Side-chain swaps in a nanobody against a YCII-related protein

How can a binder cover a greasy patch without stranding the charges around it? That is the problem posed by this YCII-related domain-containing protein from Actinomycetes. The site is mostly helical, with alanine, valine and leucine side chains lying beside a histidine and among acidic and basic residues. Burying hydrocarbon is favorable, but polar groups taken out of water need new partners.

Target sequence: MRFLVLLYEDERAWAGLDADGRAEVFRQHDAFSAAVAAHGCTIAGGEGLASVDAATTIRRHGDDVTVTDGPFAETAEQLGGFYLVDAPDLDVVSELVRLLPEYTIEIRPTIEV

Starting nanobody (VHH) sequence: EVQLVESGGGLVQPGGSLRLSCAASGRPLSDFILAWYRQAPGKGRELVAGILSSGRASYADSVKGRFTISRDNAKNTLYLQMNSLRPEDTAVYYCAAYLLPTGGSSKRGGPPQIYWGQGTLVTVSS

The two are predicted to dock like this:
């Protein structure tokens, strides 16, 4: 089964990290990746995202189109990255993501289209 | 301080069995996701088996059906039962413990995310 693992964060908390804090975050991502492989799973993909300042939102309603700078929702936590993980089930993924930094994490199974 | 100490390695004939132990101190094993790795001379470290806090185990294809990972939380010890040993199983075996965070990580060189033992040598030879 393939799961989308969405990582939400407060960008101001990330911007406040010094070099040691950033290195710890990378070590946590490395530990997550190693544990995924160690427990019968595979990372099929993943990316870190640029700041929400680089986002573009396009809304279409009938023939009307609105293009705005920034994310579609202005919330304290915004999407900062993701993983695609091949795993037996949600319980395995839910345990493994505990190794990641302190994100708000949404996990959704993908569909075949 | 978290420490992991492997034991149970030794010399064994092909087809033989060994049971490796990894004794943990400093934290309960329930704080970790656990694995065994091995490193043959001149090679990189490779995964052997992993076990989740739920008890769900997984294995490298090269050891499936021959090795069994387990843990005893009361004894704070991780095990690897190795059966039907082959010369290519010769390696230093390491236990690894992936610390499950209990909150935000420390910003001043917080605890290592992965802890390793010192290793125990397994030699499979006639």
């Amino acid at each position: 089964m393939r799961f989308l693992v969405l990582l939400y964060e407060d960008e101001r908390a990330w911007a406040g990290l010094d070099a040691d804090g950033r290195a710890e975050v990378f070590r946590q991502h490395d530990a997550f990746s190693a544990a995924v492989a160690a427990h019968g799973c595979t990372i099929a993909g993943g990316e870190g995202l640029a700041s929400v300042d680089a986002a573009t939102t396009i809304r279409r309603h009938g023939d009307d189109v609105t293009v705005t700078d920034g994310p579609f929702a202005e919330t304290a936590e915004q999407l900062g990255g993701f993983y695609l993980v091949d795993a037996p089930d949600l319980d395995v993924v839910s345990e493994l993501v505990r190794l990641l930094p302190e994100y708000t994490i949404e996990i959704r199974p993908t569909i075949e289209v | 301080e978290v420490q992991l100490v492997e034991s149970g390695g030794g010399l064994v004939q092909p087809g033989g069995s060994l049971r490796l132990s990894c004794a943990a101190s400093g934290r309960p094993l329930s704080d970790f996701i656990l694995a065994w790795y091995r490193q043959a001379p001149g090679k990189g470290r490779e995964l052997v088996a992993g076990i989740l806090s739920s008890g769900r185990a997984s294995y490298a294809d090269s050891v499936k059906g021959r090795f069994t990972i387990s843990r005893d939380n009361a004894k704070n010890t991780l095990y690897l039962q190795m059966n039907s040993l082959r010369p290519e199983d010769t390696a230093v075996y390491y236990c690894a413990a992936y610390l499950l965070p209990t909150g935000g990580s420390s910003k001043r060189g917080g605890p290592p995310q992965i802890y390793w033992g010192q290793g125990t040598l397994v030699t499979v030879s006639s």

All structures and outcomes here are computed predictions, untested by experiment. Residues are numbered sequentially along each chain, without an antibody numbering scheme, and belong to the binder unless marked as the target's. Each mutant is made from the reference, the best design so far, which is initially the starting sequence.

1. For predicted binding to the target, is the L99->M mutant an upgrade or a downgrade? Neither; it is a sideways move. Binder L99, in CDR3, only grazes the target's own L99, and methionine does the same. Exchanging one hydrophobic side chain for another probably matters little where so little of it meets the target. The reference keeps leucine.

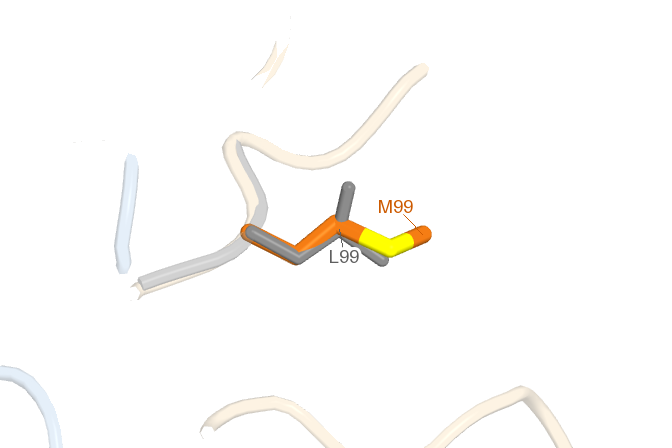
The L99->M swap, with the old side chain gray and the new one orange; target residues, blue in the close-ups, are too distant to be drawn here. Here and below, any dashes link polar atoms that lie close in one sampled model; a bond that most other predictions lack is treated as absent in the text.

2. If I33->Y/G50->Q is made, would you expect a stronger or weaker binder? Weaker, by prediction. I33 in CDR1 rests against target H39, E95 and L96, while G50 in CDR2 lightly brushes target A38 and H39. The mutant cannot be placed on the target with confidence. Both swaps add bulk near the same histidine, so crowding is plausible, but this pair alone cannot apportion the blame. Neither swap is kept.

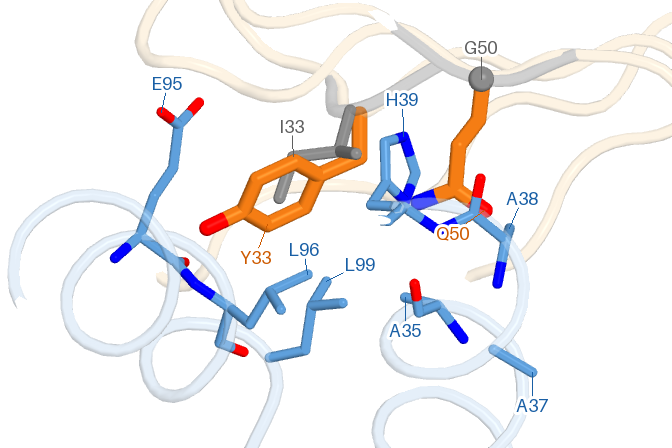
I33->Y/G50->Q laid onto the reference pose, with target A35, A37, A38, H39, E95, L96 and L99.

3. Which direction does predicted binding move with S105->G? Nowhere; it stays about flat. This CDR3 position makes no lasting contact with the target as either serine or glycine. Neighboring S106 gains a hydrogen bond to target Q28, perhaps because glycine lets the loop bend differently, but no overall benefit follows. Serine stays.

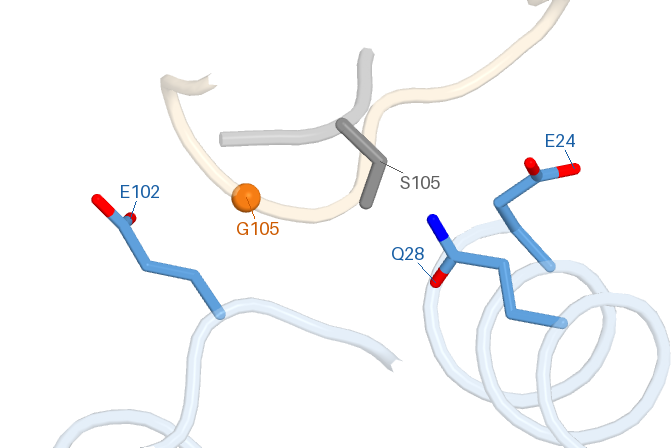
S105->G, shown with target E24, Q28 and E102.

4. Is modelled binding impaired by I33->V/L34->I? Yes, it is impaired. In the reference, these CDR1 neighbors both engage target H39, I33 through packing and L34 through a backbone hydrogen bond. The mutant has no reliable bound arrangement. Valine shortens the reach toward the target, and isoleucine adds a branch next to the bonding backbone. Either could be responsible, and both are dropped.

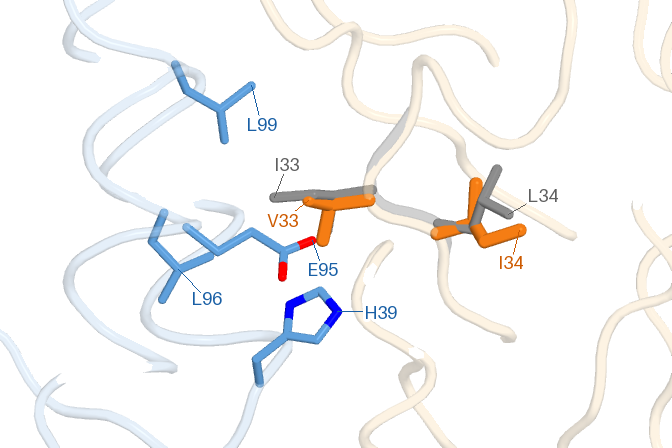
I33->V/L34->I, shown with target H39, E95, L96 and L99.

5. Would the I33->Y mutant bind more weakly than the reference, or more strongly? More weakly, the prediction says. With G50 left alone, tyrosine is enough to make the binder's placement uncertain. The space that isoleucine occupies among target H39, E95 and L96 seems poorly suited to a broad, rigid ring tipped with a hydroxyl. This does not show that G50->Q is harmless. The reference stands.

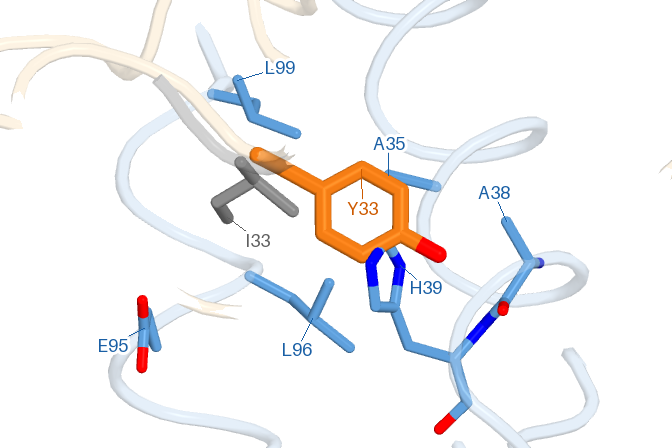
I33->Y laid onto the reference pose, with target A35, A38, H39, E95, L96 and L99.

6. Should the G104->D mutant be considered a downgrade from the reference? Yes, a predicted downgrade. G104 in CDR3 just reaches target E102, and with aspartate no dependable complex emerges. Repulsion between the two carboxylates is a reasonable explanation, although the loop may also need the backbone freedom of glycine. The swap is discarded.

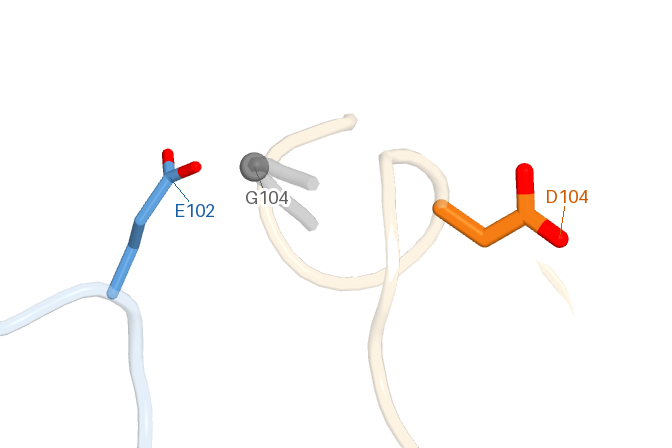
G104->D laid onto the reference pose, with target E102.

7. Is R56->N an upgrade or a downgrade for computed binding? A downgrade. R56 in CDR2 forms a salt bridge with target D89 and lies against target V92, whereas the mutant finds no convincing fit. Short, neutral and polar, asparagine can probably replace neither the charge pairing nor the nonpolar contact. This mutant alone cannot say which loss matters more, and it is set aside.

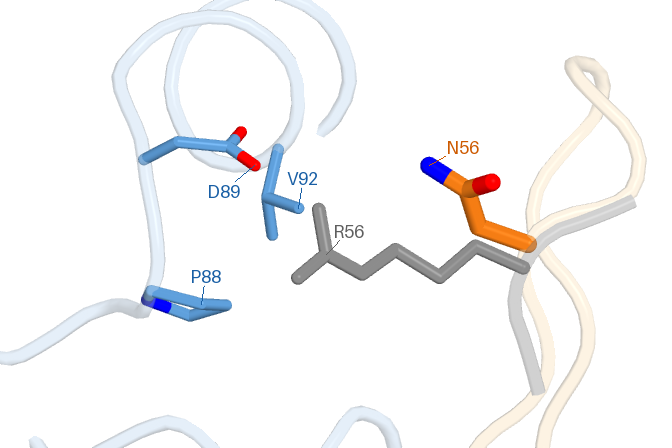
R56->N, shown with target P88, D89 and V92.

8. With G103->H, would you call the result a stronger or weaker binder? Neither; it is predicted to be comparable. G103 in CDR3 has no regular partner on the target, and histidine only skims target E102. There appears to be room for the ring but little for it to grip, so the reference keeps glycine.

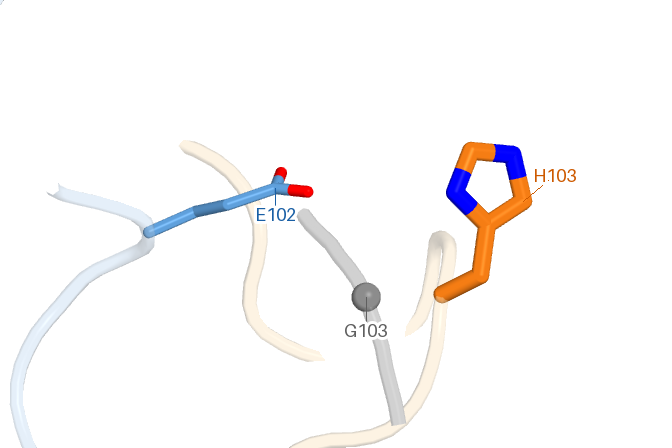
G103->H, shown with target E102.

9. Which way does modelled binding move with L100->R? It stays roughly level. L100 in CDR3 leans on target R98 and L99. Arginine keeps only the R98 contact and brings like charges close together, while binder P101 trades its contact with target R98 for one with target Q28. These contacts do not readily explain why the change costs so little. Leucine is retained.

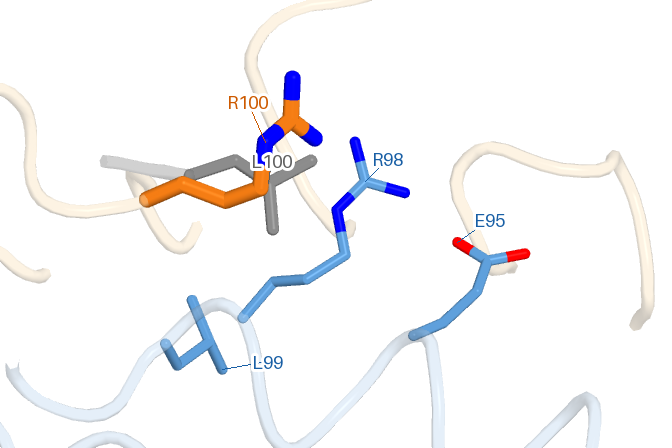
L100->R, shown with target E95, R98 and L99.

10. Does L52->H impair binding? Yes, according to the prediction. L52 in CDR2 nestles among target H39, V92 and E95, and the histidine mutant has no well-defined position on the target. Leucine can cover the valine and the carbon atoms of its neighbors without needing hydrogen bonds. A flat, polar imidazole probably does this less well, and the swap is not kept.

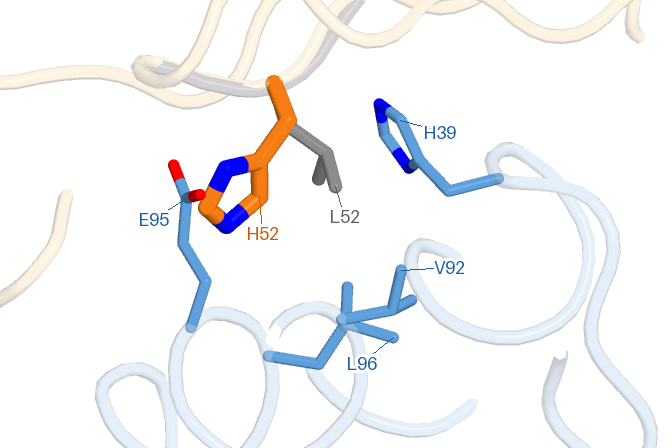
L52->H laid onto the reference pose, with target H39, V92, E95 and L96.

11. Would the L52->K mutant be weaker than the reference, or stronger? It is expected to be weaker. Lysine might seem a natural partner for target E95, which leucine touches, yet no trustworthy complex results. As with histidine, the likely cost is placing a polar group where hydrocarbon meets target H39 and V92. A nearby acid does not guarantee a useful salt bridge. L52 stays.

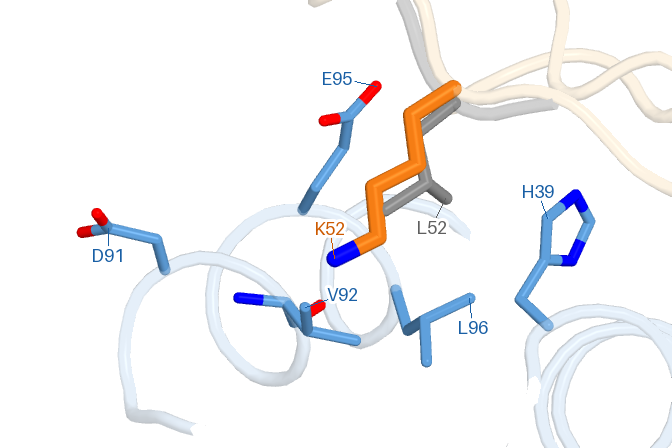
L52->K laid onto the reference pose, with target H39, D91, V92, E95 and L96.

12. Should S53->L/R56->Y count as a downgrade? No, it is a predicted upgrade. In CDR2, L53 gives up serine's side-chain hydrogen bond to target E95 but preserves the backbone one. Y56 loses the salt bridge to target D89 and lies against target P88 as well as V92. Elsewhere, Y98 gains contact with target H39, Q113 gains a hydrogen bond to target E24, and P101 leaves target R98. An aromatic ring suits a proline and valine surface, which suggests that asparagine's shortcoming at 56 is poor coverage more than lost charge. Still, neither swap is tested alone, so the credit belongs to the pair. Both enter the new reference.

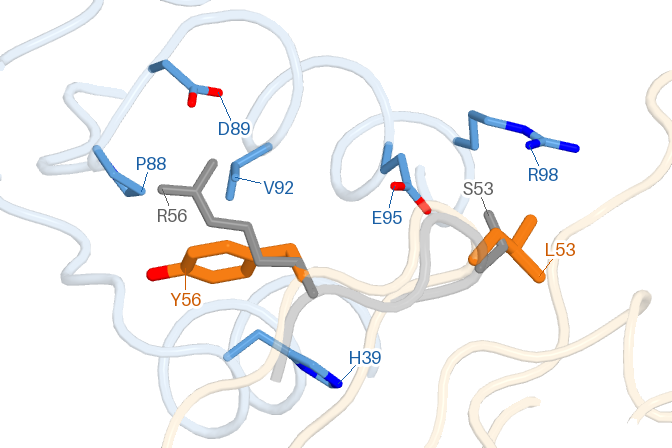
S53->L/R56->Y, shown with target H39, P88, D89, V92, E95 and R98.

13. On this new reference, is L52->H an upgrade or a downgrade? A large downgrade in predicted binding. Replacing the leucine beside target H39, V92 and E95 again leaves the bound arrangement uncertain. The altered neighbors at 53 and 56 do not compensate, which supports a need for nonpolar packing at 52 itself. The reference is unchanged.

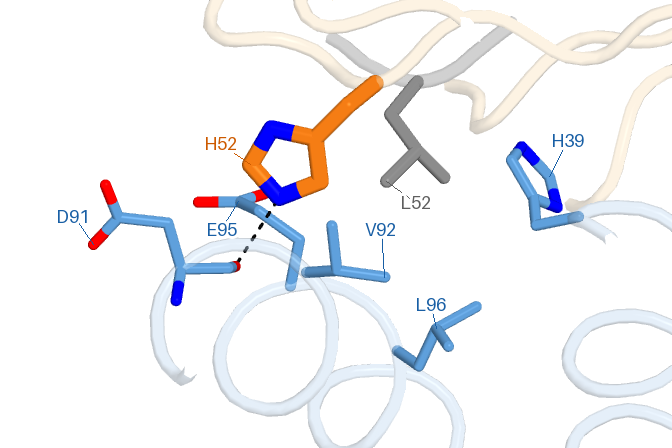
L52->H, shown with target H39, D91, V92, E95 and L96.

14. If Y98->F is made, is the result a stronger or weaker binder? Neither; computed binding is much as before. Either ring at this CDR3 position spreads across target A34, A35, A38, H39 and L99, so the aromatic surface appears to matter more than the hydroxyl. The hydrogen bond from Q113 to target E24 disappears without evident cost. Tyrosine remains in the reference.

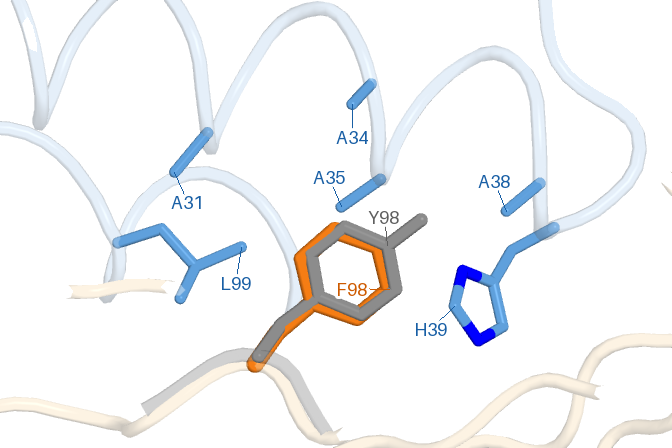
Y98->F, shown with target A31, A34, A35, A38, H39 and L99.

15. Which direction does predicted binding take with I33->L? Upward. In the current reference, I33 touches target H39 and L99, whereas leucine meets target L96 and L99. Moving the branch one carbon outward adds no volume, but it may let the side chain mesh better with those leucines. R108 also gains contact with target D20, while hydrogen bonds from S58 to the backbone of target A38 and from Q113 to target E24 are lost. L33 is carried forward.

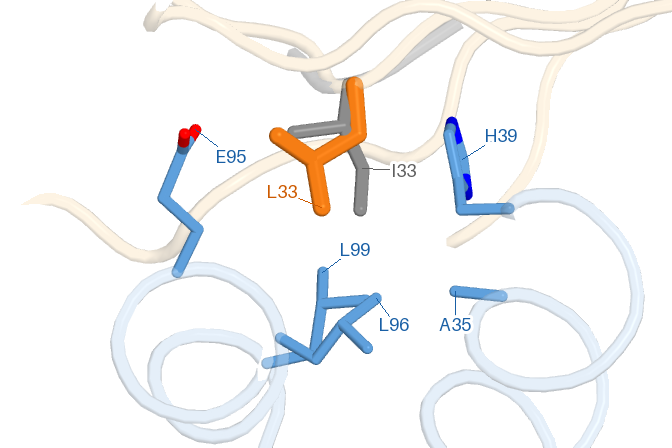
I33->L, shown with target A35, H39, E95, L96 and L99.

16. Is binding impaired by G50->A? Yes, it is predicted to be severely impaired. Glycine makes only glancing contact with target A38 and H39, yet one added methyl group leaves no credible placement for the binder. There may be no room for a side chain, either against the target or within the nanobody itself. A light contact need not mean free space. G50 stays.

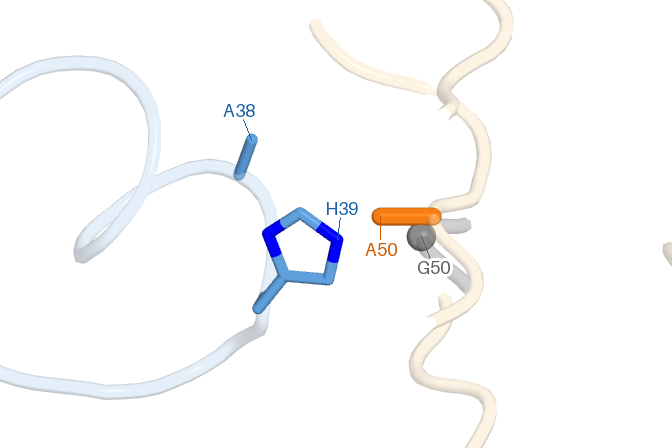
G50->A, shown with target A38 and H39.

17. Would the Q113->Y mutant bind more weakly than the reference, or more strongly? Far more strongly, by prediction. Q113 in CDR3 rests on target A31, whereas tyrosine lies along target E24 and Q28 and hydrogen-bonds to both. Nearby, G109, G110 and P111 gain backbone hydrogen bonds to target R27, and R108 leaves target D20. Tyrosine offers both a packing surface and a polar tip, and it may steady the loop so that its backbone can meet the arginine. This mutant becomes the reference.

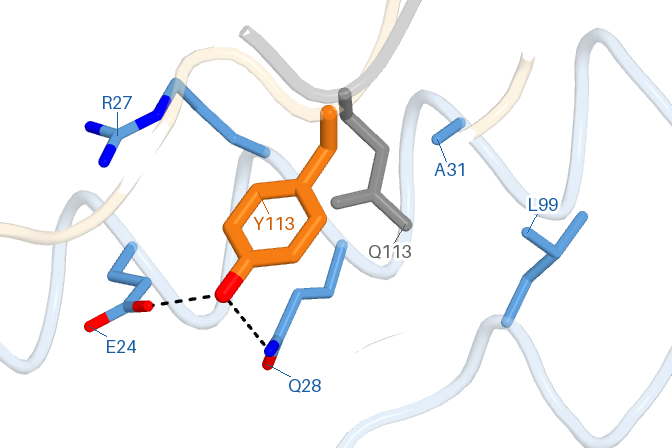
Q113->Y, shown with target E24, R27, Q28, A31 and L99.

The best design overall carries I33->L/S53->L/R56->Y/Q113->Y. It ranks far above the start, and its interface is predicted with confidence.

Final sequence: EVQLVESGGGLVQPGGSLRLSCAASGRPLSDFLLAWYRQAPGKGRELVAGILLSGYASYADSVKGRFTISRDNAKNTLYLQMNSLRPEDTAVYYCAAYLLPTGGSSKRGGPPYIYWGQGTLVTVSS

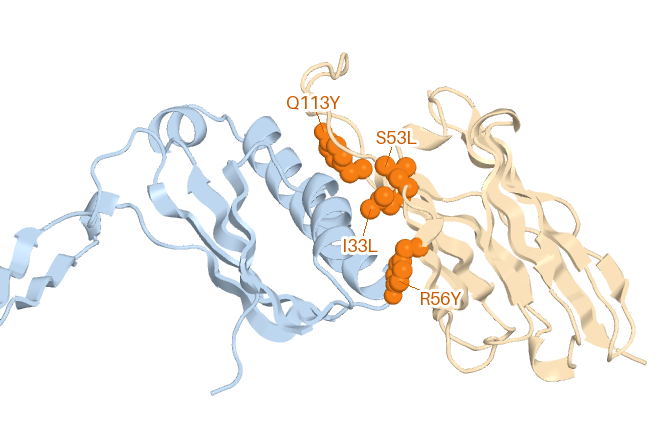
The whole final complex, with the target pale blue, the binder pale orange and the side chains that differ from the start as orange spheres.

The predictions favor a closely fitted hydrophobic center: leucine at 33 against target L96 and L99, leucine at 52 against target H39, V92 and E95, and tyrosine or phenylalanine at 98 over the target's alanines. Tyrosine at 56, favored together with leucine at 53, extends this cover to target P88 and V92.

Many of the polar contacts involve backbone atoms, linking 34 and 51 to target H39, 53 and 54 to target E95, and 109 through 111 to target R27. At 113, the predictions favor tyrosine, which both packs and hydrogen-bonds with target E24 and Q28. The swaps tried at binder positions 99, 100, 103 and 105 make little difference. The predictions argue for keeping glycine at 50 and for avoiding tyrosine at 33, histidine or lysine at 52, asparagine at 56 and aspartate at 104.